# Mutating a minibinder against the putative esterase Rv1847

Target, the bacterial putative esterase Rv1847: MQPSPDSPAPLNVTVPFDSELGLQFTELGPDGARAQLDVRPKLLQLTGVVHGGVYCAMIESIASMAAFAWLNSHGEGGSVVGVNNNTDFVRSISSGMVYGTAEPLHRGRRQQLWLVTITDDTDRVVARGQVRLQNLEARP

Starting 76-residue minibinder: SELEEAIENYKNPKLVKEAVRKYGISQALVIKDKGKYKLLVNEFGRYRIRAAYDTKEEAVEVSSAFKEAIKEVKAE

The two are predicted to dock like this:
Amino acid sequence: MQPSPDSPAPLNVTVPFDSELGLQFTELGPDGARAQLDVRPKLLQLTGVVHGGVYCAMIESIASMAAFAWLNSHGEGGSVVGVNNNTDFVRSISSGMVYGTAEPLHRGRRQQLWLVTITDDTDRVVARGQVRLQNLEARP
Amino acid sequence: SELEEAIENYKNPKLVKEAVRKYGISQALVIKDKGKYKLLVNEFGRYRIRAAYDTKEEAVEVSSAFKEAIKEVKAE
């Protein structure tokens, strides 16, 4: 039996810090983004669970790329910069895959607010955060 | 345009590198919008949508050709 034609394949989205984390985007567009990360031993904190900062970084990147995609799917375009990241850590894990999904809460002229949910292999939430981003108009 | 030609003929590295130099291209990305995979290209610091494809695979092939050309032009 062949795999489903809808199986997610990685996108060629290359962000230097994301590459160091092992974060891979599988969907990216103006209405949302999806990414995945394999938990490697280097991502663990002192007592052997994923460092909370990993989730903060994932949430920041996934939200920022979704916001970027939305801003640049229109004629004006530009860049985005994060101005607040409020992340809650819900479950501890030590291995396996984690998946991030961004959905928009607000996409305005000046700012955007995105909700990112990080789940494990059993679709349980391990972290969730809201990221507020400032739209920056393309330079003259 | 020379950029449109390079996009249509992305498997020709010479054409893609010439477009990268001429249009100051520093990045190429793929986004999914309205059922299409669109090529987003940074030209002299501004992102513009330059092509749309029915499949993720084709869009990624094109963006990857530009990413490789960008790397090679930077190495000159």

The site on the target comprised a loop near the N-terminus (A9 to T14), a strand running through T26 and L28 toward P30, and a helical surface bearing F68, A69, N72 and S73. The binder laid its first strand alongside the target's strand, set its sheet against the helix, and met the loop with its third helix.

Nothing was measured in the lab: all structures were predicted, and each effect was judged from a computed score for the interface. Each variant was compared with the parent sequence, meaning the best design up to that point.

## 1. K56M

K56M was inferior by the score. In the binder's third helix, K56 had hydrogen-bonded to the backbone of target A9 and T26, formed a salt bridge with E27 and rested against L11. The variant could not be placed confidently on the target. Methionine has similar reach but no charged amino group, so the lost polar contacts were the likely cause.

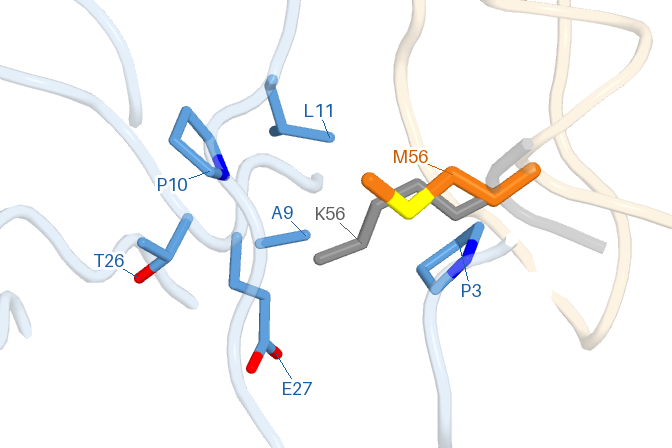
K56M near target A9, L11, T26 and E27, with the old side chain gray, the new one orange and target residues blue. These views use one predicted model apiece and draw its polar contacts as dashes; only those that persist from model to model count as bonds in the text.

## 2. Y47M

Predicted binding was improved by Y47M. At this position in the binder's third strand, tyrosine and methionine both lay against target F68 and N72. The contacts alone did not explain the gain, though a flexible thioether may fit beside F68 more easily than a rigid ring. M47 was carried forward.

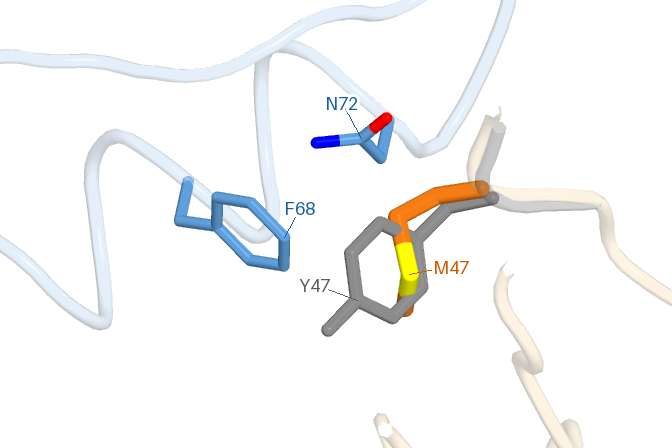
Y47M beside target F68 and N72.

## 3. I31V

I31V was computed to be strongly unfavorable. From the binder's first strand, I31 had touched both L28 on the target's strand and A69 on its helix. Valine, one carbon shorter, kept only L28, suggesting that the extra length was needed to span the two.

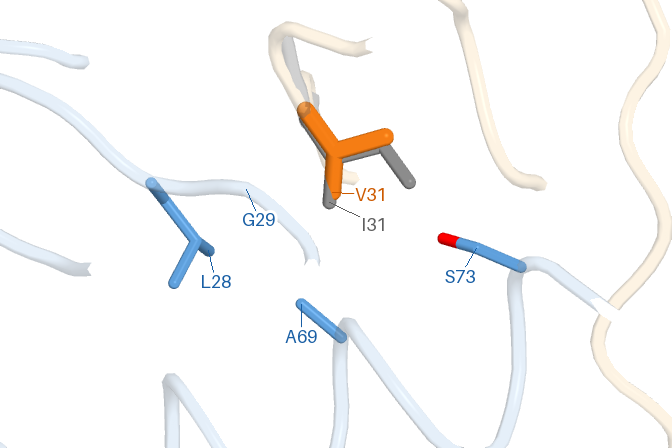
I31V with target L28, G29, A69 and S73.

## 4. V30Y

With V30Y, predicted binding was sharply reduced. V30, also in the first strand, had only grazed target L11 and L28, and tyrosine left the complex without a reliable pose. There was probably too little room for a ring.

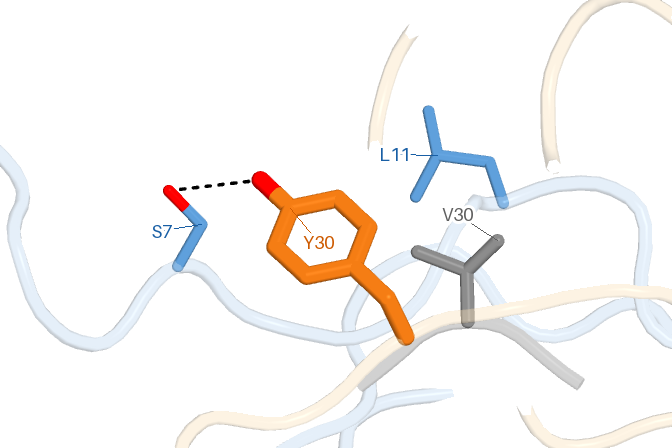
V30Y near target S7 and L11.

## 5. K32F and K67Y

Together, K32F and K67Y were superior by the score. Binder position 32 kept its backbone hydrogen bond to target L28. In the third helix, K67 had leaned on target N12, and the broader tyrosine covered T14 as well. That wider contact may have helped, but neither mutation was tested alone, so the credit could not be assigned. Both entered the parent sequence.

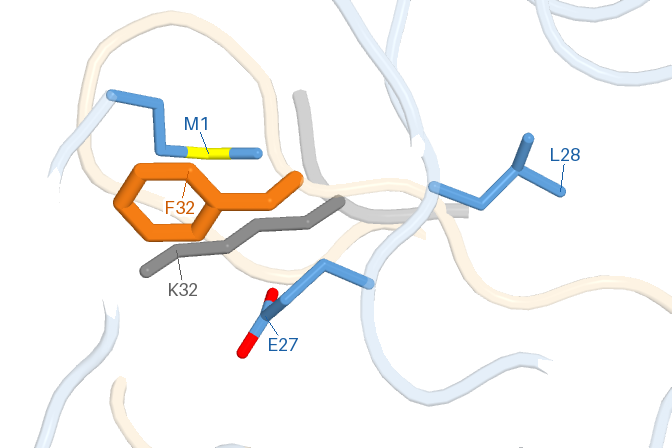
K32F with target M1, E27 and L28.

## 6. I31H

I31H was far inferior by the score. In this parent sequence, the binder's I31 sat against target L28 and S73, whereas the histidine variant had no dependable binding pose. A flat, polar imidazole presumably suited this space poorly compared with a branched hydrocarbon.

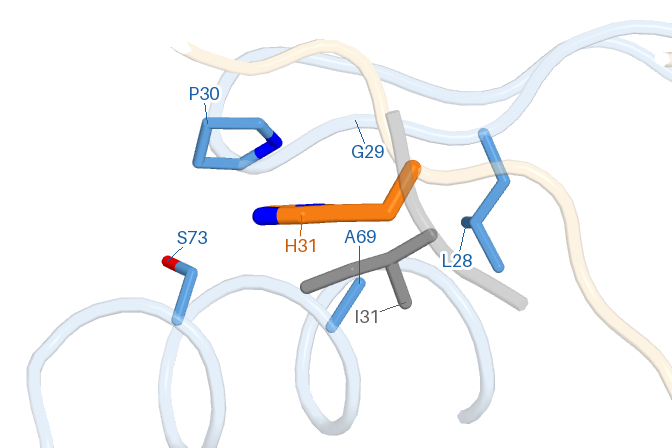
I31H among target L28, G29, P30, A69 and S73.

## 7. F32T

F32T greatly reduced predicted binding. The backbone hydrogen bond to target L28 survived, but the binder's neighboring I31 lost touch with target S73. The side chain at 32 may therefore influence how the strand sits, even though its steady contact was through the main chain.

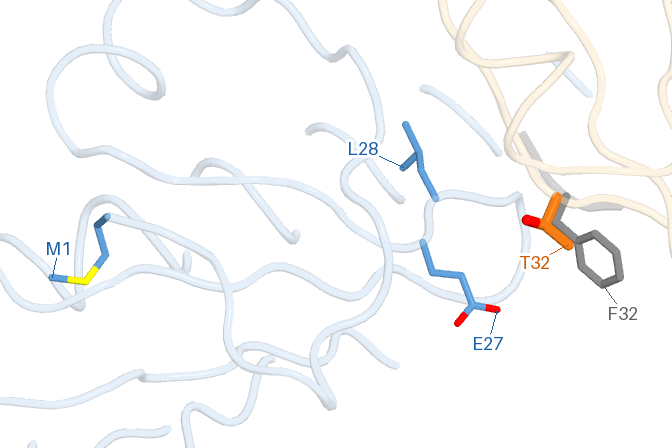
F32T alongside target M1, E27 and L28.

## 8. V30F

The V30F variant was computed to be highly unfavorable. Binder V30 was now nestled against target L11, and phenylalanine, like tyrosine, gave no trustworthy pose. Since this ring has no hydroxyl, bulk looked like the shared problem.

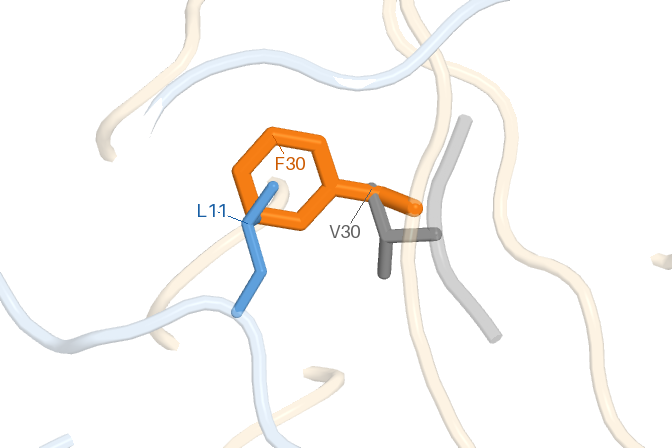
V30F next to target L11.

## 9. I49W and V60F

Combining I49W and V60F reduced predicted binding by a wide margin. I49, in the binder's third strand, had contacted target S73, and V60, in its third helix, had contacted L11. With both enlarged, the placement of the binder became uncertain. Either aromatic could have crowded the interface, and the pair did not reveal which.

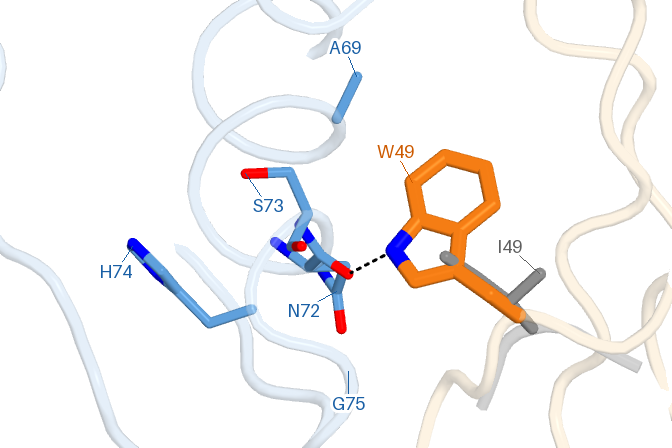
I49W near target A69, N72, S73, H74 and G75.

## 10. V30L

V30L was also far inferior by the score. Where valine had packed against target L11, leucine only brushed L11 and L28. Binder K56 also came away from L11, and I31 from target S73. Even one added carbon, with the branch moved outward, seemed enough to unseat the surrounding contacts.

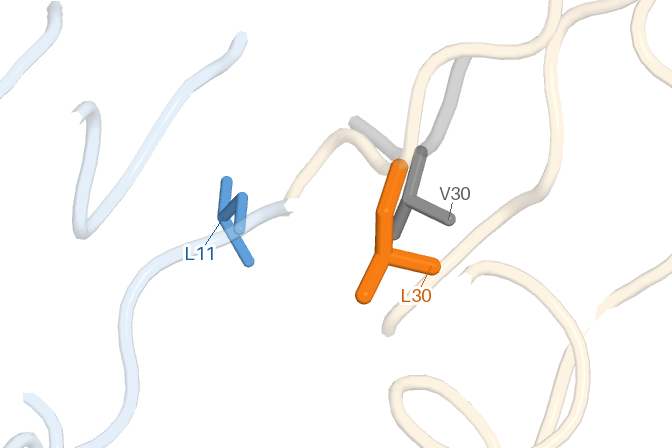
V30L beside target L11.

## 11. L40I

L40I was computed to be markedly unfavorable. L40, in the binder's second strand, had rested on target N72. Isoleucine scarcely reached that residue, and binder M47 lost it too. The two isomers are similarly hydrophobic, which pointed to shape: branching nearer the backbone probably left less side chain where N72 lay.

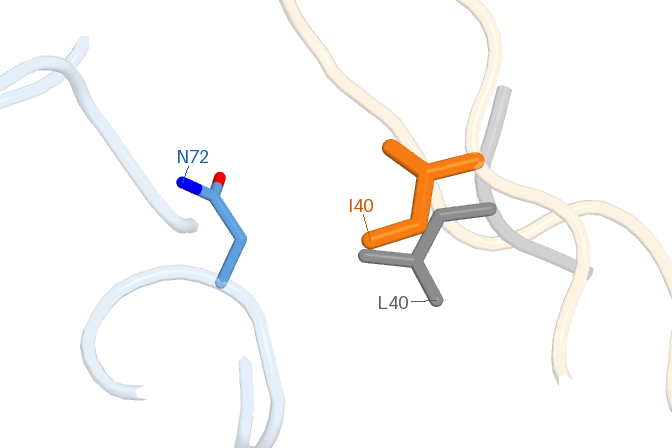
L40I facing target N72.

## 12. D33E

Predicted binding was heavily reduced by D33E. Both acids, in the binder's first strand, lay against target P30, but with glutamate the contact between binder I31 and target S73 disappeared. As the charge was the same, the added length may have nudged the strand out of place.

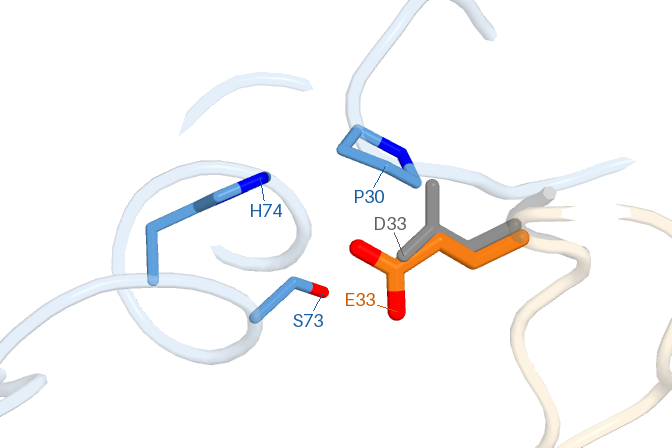
D33E with target P30, S73 and H74.

## 13. S63Y

S63Y proved far inferior by the score. S63, in the binder's third helix, had made only glancing contact with target N12. Tyrosine packed against N12 and V13 and hydrogen-bonded to the T14 backbone, while binder V60 also reached N12. However, binder V30 lost target L11, and I31 lost S73. The ring apparently gained its hold on the loop at the expense of the first strand's fit.

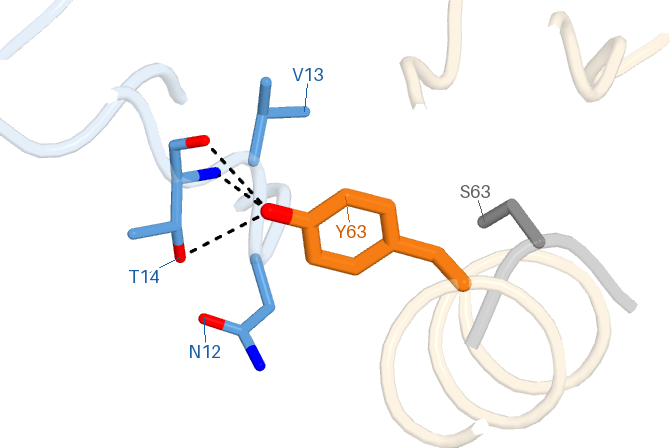
S63Y against target N12, V13 and T14.

## 14. Y67I

Y67I was computed to be favorable. Isoleucine in the binder's third helix covered target N12 and T14 just as tyrosine had, so that contact needed no ring. Elsewhere, binder R46 gained a salt bridge with target E76. A more compact side chain may have let the binder settle differently, though the contacts did not establish the cause. I67 was kept.

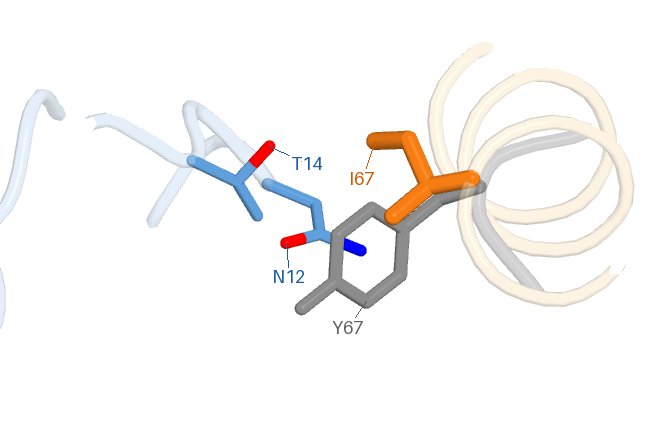
Y67I over target N12 and T14.

## 15. V30Y and F32V

Pairing V30Y with F32V left predicted binding severely reduced. In the binder's first strand, V30 had lightly touched target L11 and L28, and F32 had made the backbone hydrogen bond to L28. No confident arrangement emerged for the variant. V30Y had done the same alone in an earlier parent sequence, so little could be learned about F32V.

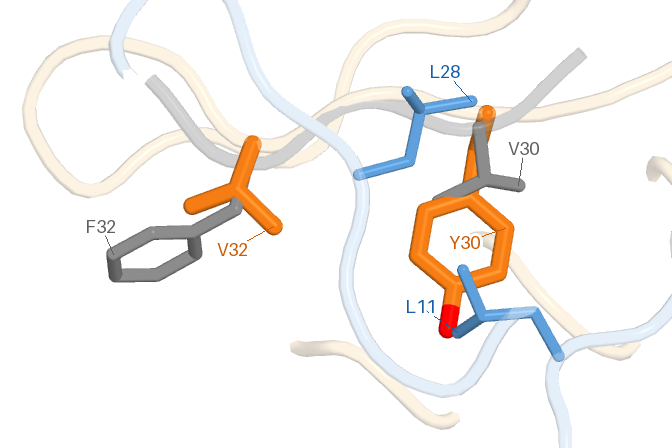
V30Y and F32V with target L11 and L28.

## 16. E4K

With E4K, predicted binding was essentially unchanged. Neither residue at this position in the binder's first helix made a persistent contact with the target, which would explain why reversing the charge mattered little. The salt bridge from binder R46 to target E76 vanished without evident cost, casting doubt on its importance. The parent sequence was retained.

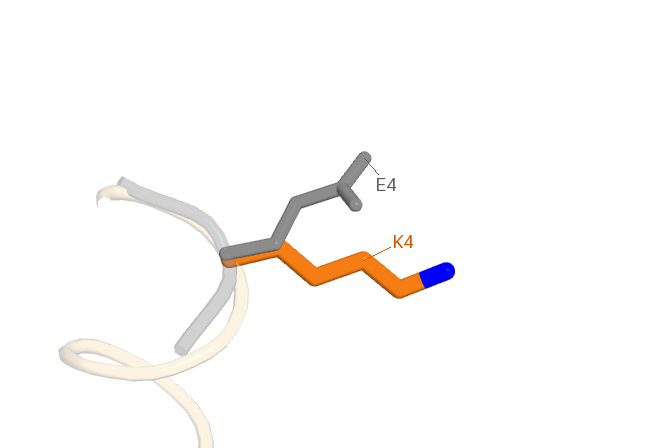
E4K, with no target residue close enough to be drawn.

## The final design

The best design was variant 14, which differed from the start by K32F, Y47M and K67I. It was far superior to the start by the score, and its interface was predicted with confidence.

Final sequence: SELEEAIENYKNPKLVKEAVRKYGISQALVIFDKGKYKLLVNEFGRMRIRAAYDTKEEAVEVSSAFIEAIKEVKAE

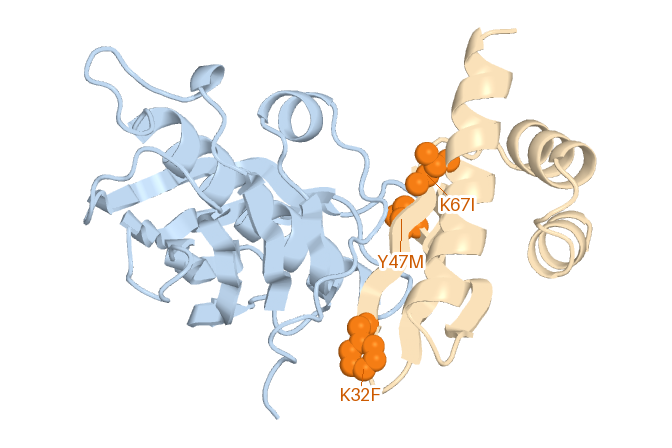
The final complex, with the target pale blue, the binder pale orange and side chains that differ from the start as orange spheres.

## What this target wants from a binder

The predictions favored a closely fitted first strand, paired to target L28 through the backbone of binder position 32. Phenylalanine was much preferred to threonine there. Position 30 called for a compact valine beside target L11, position 31 for an isoleucine spanning L28 and the helix at A69 and S73, and position 33 for aspartate over glutamate at P30. Binder L29, never mutated, added contacts with target V13, L28, M65 and F68.

Against the target's helix, the modelled preference was for aliphatic side chains of the proper shape: methionine at binder 47 on F68 and N72, and leucine at 40 on N72, with I49 retained against S73. Along the target's N-terminal loop, it was for lysine at binder 56, bonding to the A9 and T26 backbone, a small residue at 63, and isoleucine at 67 over N12 and T14. Binder V60 on L11 and the hydrogen bond from S64 to N12 completed that side.

The predictions argued against enlarging positions 30 or 63, shortening 31 or making it polar, removing the amino group at 56, and placing aromatics at 49 and 60 together. Above all, they favored preserving the fit of the first strand, since even added contacts were computed to be unfavorable when that fit suffered.